Side-chain edits in a nanobody designed against secondary thiamine-phosphate synthase enzyme

The target, secondary thiamine-phosphate synthase enzyme: MFTDITDDIQAIVPNKFQGLVNIYSPHSTCSVFQTENELLHLVDVRFFLDNLVPYAKEPEGKQRNVKYLHDLISLRADVPADERINGHSHIRSLFFNSSENVPIKDSKLLLGKWKRIFFVELDPMRKRELIVTFINGHN

The starting binder, a 117-residue nanobody: EVQLVESGGGLVQPGGSLTLSCAASGFTFSETPMAWYRQAPGKKRELVAFINVGDLTIYMDSVKGRFTISRDNAKNSVYLQMNSLRAEDTAVYYCAAIDRRTLGISWGQGTLVTVSS

A model of the two together, with the target as the first chain:
Amino acid sequence: MFTDITDDIQAIVPNKFQGLVNIYSPHSTCSVFQTENELLHLVDVRFFLDNLVPYAKEPEGKQRNVKYLHDLISLRADVPADERINGHSHIRSLFFNSSENVPIKDSKLLLGKWKRIFFVELDPMRKRELIVTFINGHN
Amino acid sequence: EVQLVESGGGLVQPGGSLTLSCAASGFTFSETPMAWYRQAPGKKRELVAFINVGDLTIYMDSVKGRFTISRDNAKNSVYLQMNSLRAEDTAVYYCAAIDRRTLGISWGQGTLVTVSS
């Protein structure tokens, strides 16, 4: 679900660069955000998402109920069948950013001591893809 | 010793396609992030695409939707599929292996891509 990409982003920052990096997640069920890379904190985030936008646990006793109308999209003739069971992921993504902006000085990301950049995957088996733009600062 | 050997460059018309390949040896490929960079005449070398060990891909905005980076850990190879080529894509393309611990970069020799009518 959460991948710390801070070192990957730092590795691709150009030499002698000052400015900004924009990190964009183009897929609707993927996101980027910044937080502490701490195990108990990341567990708390998962619990928050499970409580706020639950994913139905069909195998564990009850017949599946449709909780999200987007899960019915497969009843439309113009959509792929594999899109029917991710309505929770689309809603969860609304609580994360599609992009992050991180300042850069002397080719170093200006992150606070504990802050890391995460790639978030809310729907497994999606393309793991980000788009970056380096924006020069003046002087 | 780290070796990166690029191939697949050449002359192509605008709108055409090329596939670049990079054969790697001398290091643990499956644990090493890989990238493609390019350098046009008179310009500094710039990132094109990056792929980490978990197959997360990162693209510069100028190539989004046109270029695709991939890796094959069984063949110790990284690829760049280039579609919808434009004159501004003309450059020498370099394969790069990135040491995540030191941020040091090992470079290949480069392969020339020329997009011209």

The site combines a target helix, carrying D8, A11 and I12, with a strand running from R128 to F134. The binder's CDR2 and adjoining framework pair with that strand through backbone hydrogen bonds, while binder L47, F50, N52 and parts of CDR3 meet the helix. Numbering is sequential along each chain and follows no antibody scheme. All structures here are modeled, and every verdict on binding is a prediction drawn from them, with nothing measured.

1. Q: Binder L56 rests against target I5, F119, R128 and L130. Binder Y59 touches target E129 and I131 while pairing with the strand, and R100 in CDR3 grazes target D7. What follows from L to V at position 56, Y to R at position 59 and R to K at position 100?

A: The variant is far inferior by the score, so the start remains the working design. No reliable binding arrangement emerges. Lost CDR2 packing is a plausible cause, but the three edits cannot be separated.

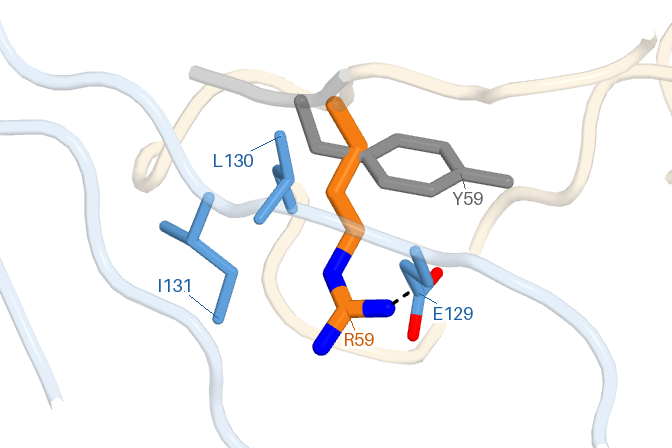
Y to R at position 59 beside target E129, L130 and I131, with the old side chain gray, the new one orange and target residues blue. These views use one predicted model apiece and draw its polar contacts as dashes; a bond that most other predictions lack is treated as absent in the text.

2. Q: Binder I105, in CDR3, has no steady contact with the target. What does I to T at position 105 do?

A: It is predicted to be beneficial and enters the working design. The smaller, more polar threonine makes no lasting contact either, and binder Y59 stops packing against target I131. These contacts do not explain the gain.

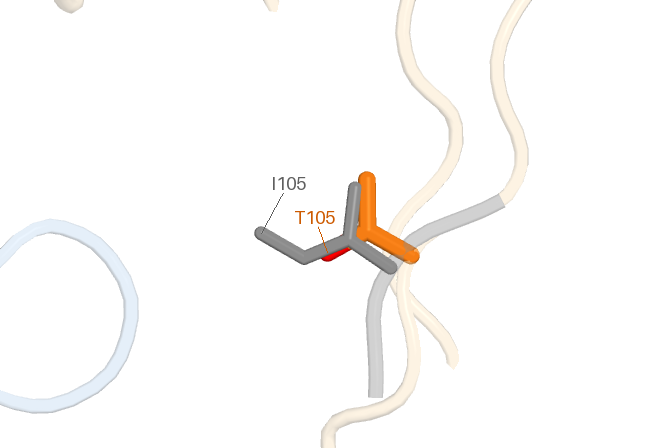
I to T at position 105, with no target residue near enough to draw.

3. Q: Binder I58, in CDR2, touches both I12 on the target helix and V132 on its strand. How does I to K at position 58 fare?

A: It comes out far behind in the prediction and is dropped. The binder cannot be placed with confidence, probably because lysine brings a charge between two hydrophobic side chains that cannot compensate for it.

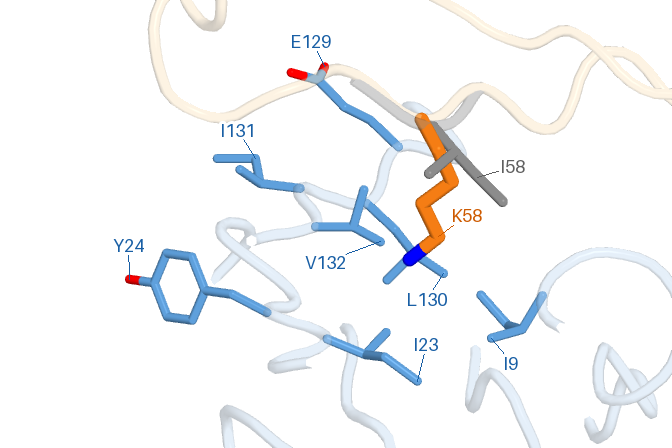
I to K at position 58, overlaid on the earlier pose, with target residues including I9, L130 and V132.

4. Q: Binder P33 in CDR1, like D99 and T105 in CDR3, lacks a consistent target partner. What happens with P to N at position 33, D to E at position 99 and T to V at position 105?

A: This variant is superior by the score, and all three edits carry forward. N33 hydrogen-bonds to target D8, and binder I58 gains contact with target L130, while E99 and V105 remain unengaged. An amide suits an acidic partner, so the new bond may help, though no edit is isolated here.

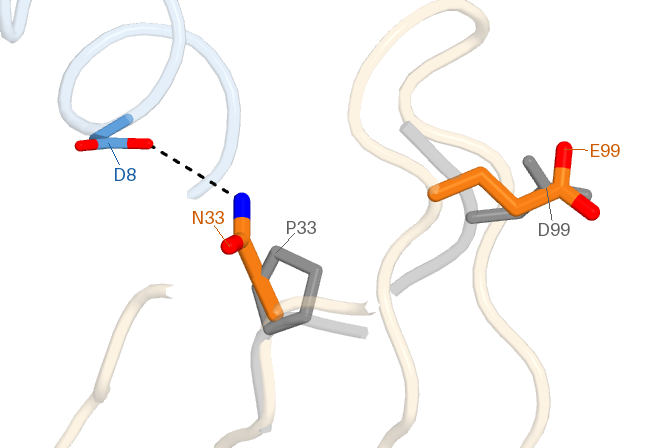
P to N at position 33 and D to E at position 99, with target D8.

5. Q: Binder L103, in CDR3, lies against Q10 and A11 of the target helix. What is the effect of L to F at position 103?

A: The edit is predicted to be neutral, and leucine stays. Phenylalanine touches target D7 and A11, while a salt bridge between binder K64 and target E129 disappears. The ring seems to trade one helix contact for another.

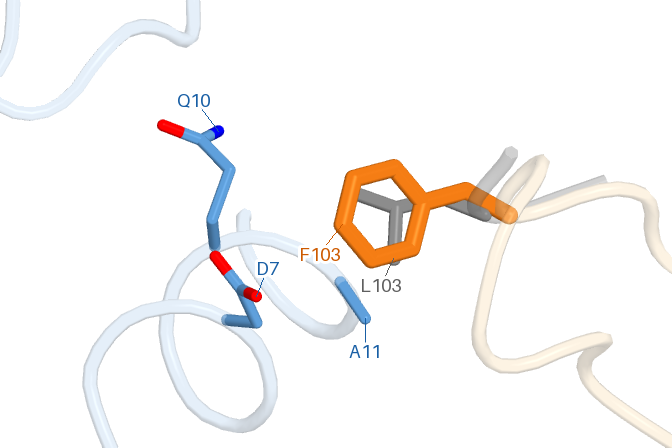
L to F at position 103 beside target D7, Q10 and A11.

6. Q: Binder L56 sits among target I5, F119, R128 and L130. Where does L to W at position 56 leave the design?

A: It is far inferior by the score, and the working design stands. The model finds no convincing complex. Tryptophan is hydrophobic too, so the likely difficulty is fitting its broad rings into a space suited to leucine.

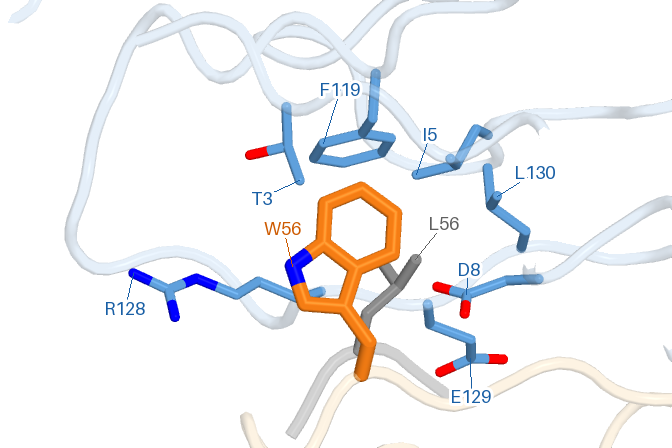
L to W at position 56, with target residues including I5, F119, R128 and L130.

7. Q: Binder N33 hydrogen-bonds to target D8. What comes of N to Q at position 33, which lengthens the side chain by one carbon?

A: The prediction puts it far behind, so asparagine remains. Q33 only brushes target D8 and A11. Binder D55 gains packing and a salt bridge with target R128, and binder L56 reaches D8, but binder G54 loses its backbone bond to R128 and K64 its salt bridge. The longer amide probably has the wrong reach for D8, with effects spreading into CDR2.

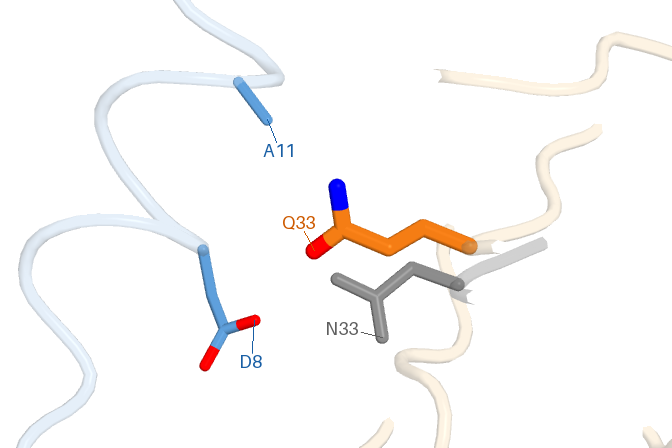
N to Q at position 33 beside target D8 and A11.

8. Q: Binder T57, in CDR2, pairs backbone to backbone with target R128 and L130, and its hydroxyl also bonds to the R128 backbone. How does T to Y at position 57 compare?

A: It comes out about level and is not kept. Tyrosine preserves the pairing, gives up the side-chain bond and leans on target K127. Binder N52 and L56 gain packing against target D8, while L56 leaves target F119. Backbone pairing needs no particular side chain, which may explain the tolerance.

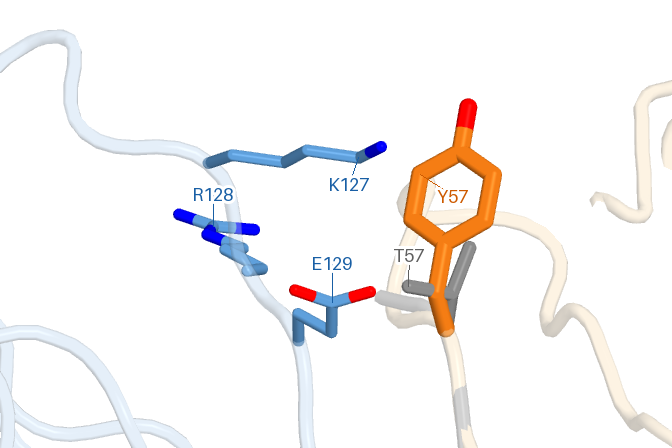
T to Y at position 57 beside target K127, R128 and E129.

9. Q: Binder F50 covers target D8 and I12, binder L56 occupies the patch around target F119, and binder L103 meets target Q10 and A11. What about F to M at position 50, L to E at position 56 and L to T at position 103?

A: Together they are predicted to be strongly deleterious, and none is retained. There is no dependable pose to inspect. Charge in a largely hydrophobic patch and reduced packing on the helix could each contribute.

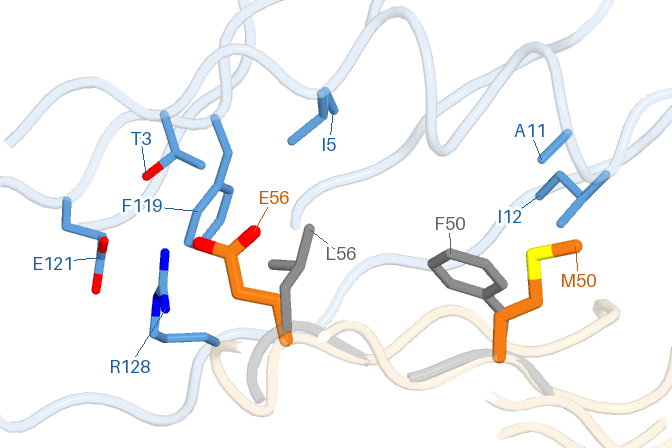
L to E at position 56 and F to M at position 50, overlaid on the earlier pose, with target residues including I5, I12 and F119.

10. Q: With binder L103 still against target Q10 and A11, what does L to Y at position 103 bring?

A: The score is about the same, so leucine stays again. Tyrosine keeps both contacts and adds packing and a hydrogen bond with target D7. Binder N52 also packs against target D8, while the K64 salt bridge is lost. This position appears to accept several large side chains without rewarding extra contacts.

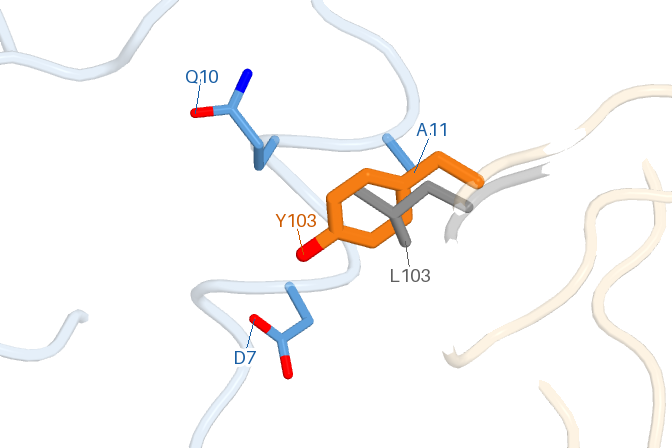
L to Y at position 103 beside target D7, Q10 and A11.

11. Q: Binder L56 contacts target I5, F119, R128 and L130. How does the design respond to L to N at position 56?

A: It falls far behind in the prediction and is set aside, with no trustworthy placement on the target. Asparagine is near leucine in size but polar, which suggests that this patch needs hydrophobic character as well as fit.

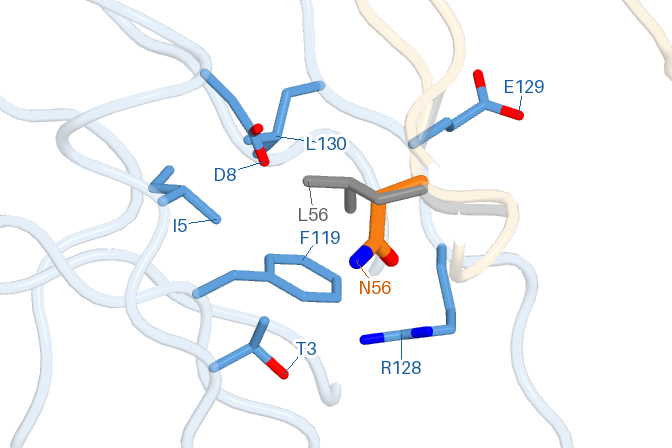
L to N at position 56, overlaid on the earlier pose, with target residues including I5, F119 and L130.

12. Q: In CDR2, G54 makes a backbone hydrogen bond to target R128, L56 nestles by target F119 and L130, and T57 pairs with the strand. What results from G to E at position 54, L to Y at position 56 and T to A at position 57?

A: By the score this combination is far inferior, leaving the working design unchanged. The modeled arrangement is too uncertain to read. Tyrosine may crowd the leucine site, and replacing glycine may strain the loop, but blame cannot be assigned to one edit.

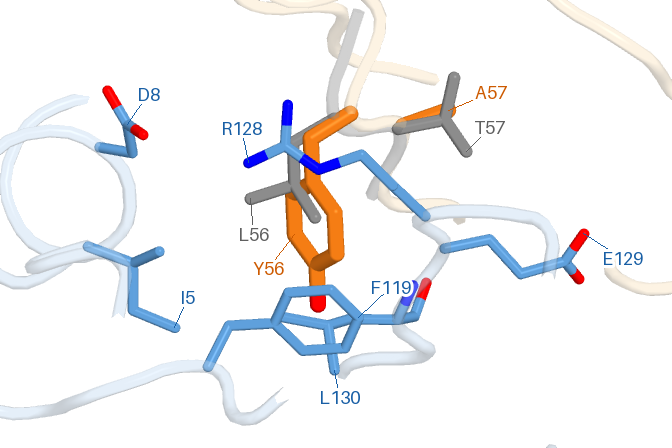
L to Y at position 56 and T to A at position 57, overlaid on the earlier pose, with target residues including F119, R128 and L130.

13. Q: Binder D55, in CDR2, only skims target R128. What happens when D to Q at position 55 removes its charge?

A: The prediction is neutral, and aspartate stays. Glutamine skims R128 just as lightly, and binder K64 loses its salt bridge. The charge at this marginal contact seems to matter little.

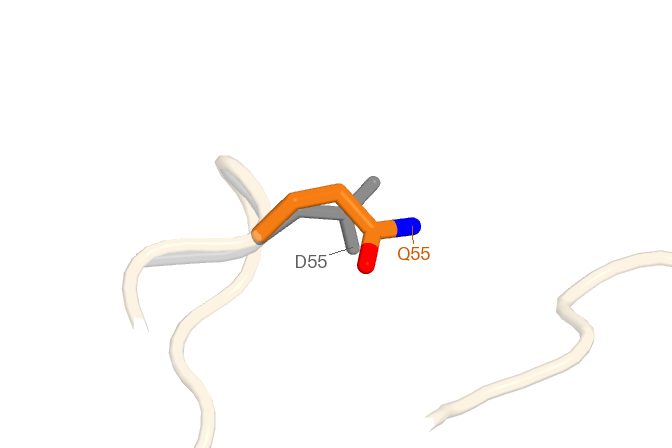
D to Q at position 55, with no target residue near enough to draw.

14. Q: Binder T57 holds target R128 and L130 through its backbone, and R128 through its hydroxyl too. What does T to A at position 57 do alone?

A: It comes out ahead in the prediction and joins the working design. Alanine keeps the backbone pairing without the hydroxyl bond. Binder L56 gains contact with target E129, while binder I58 loses target I12 and K64 loses its salt bridge. A small side chain may let the strands settle together, though the contacts do not clearly explain the gain.

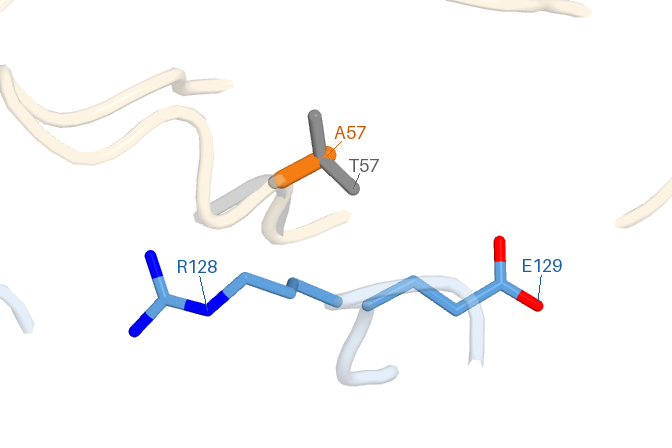
T to A at position 57 beside target R128 and E129.

15. Q: Next to that alanine, binder L56 touches target F119, R128, E129 and L130. How does L to W at position 56 fare in this setting?

A: It is predicted to be strongly deleterious, so leucine is retained. Again no credible complex forms in the model. A smaller neighbor apparently does not make room for tryptophan.

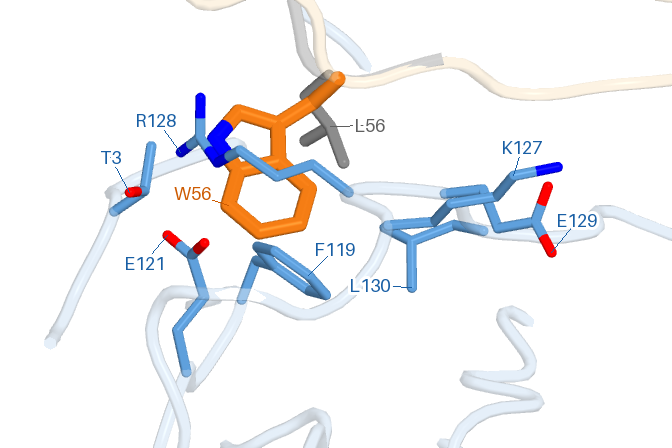
L to W at position 56, overlaid on the earlier pose, with target residues including F119, R128, E129 and L130.

The best design overall is variant 14, which carries N33, A57, E99 and V105. It comes out far ahead of the start in the prediction, with a confidently modeled interface.

Its sequence: EVQLVESGGGLVQPGGSLTLSCAASGFTFSETNMAWYRQAPGKKRELVAFINVGDLAIYMDSVKGRFTISRDNAKNSVYLQMNSLRAEDTAVYYCAAIERRTLGVSWGQGTLVTVSS

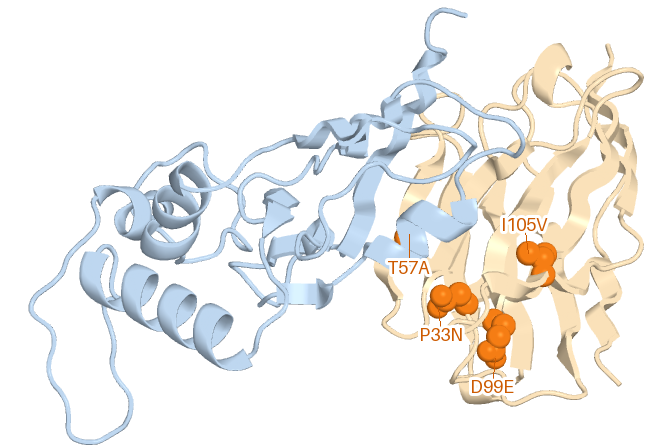
The whole final complex, with the target pale blue, the binder pale orange and side chains that differ from the start as orange spheres.

What does this target want from a binder? The predictions favor backbone pairing from binder positions 57, 59 and 61 to target R128, L130 and V132, with alanine the best residue tried at 57. Alongside, they favor medium-sized hydrophobic side chains: leucine at 56 and isoleucine at 58. Framework M60 and K64 add packing on target F134 and I131.

On the helix, the favored design offers target D8 short amides at binder positions 33 and 52, and covers target I12 with L47 and F50. Leucine, phenylalanine and tyrosine serve about equally at 103. The predictions argue against bulky or polar replacements at 56, lysine at 58 and the longer glutamine at 33.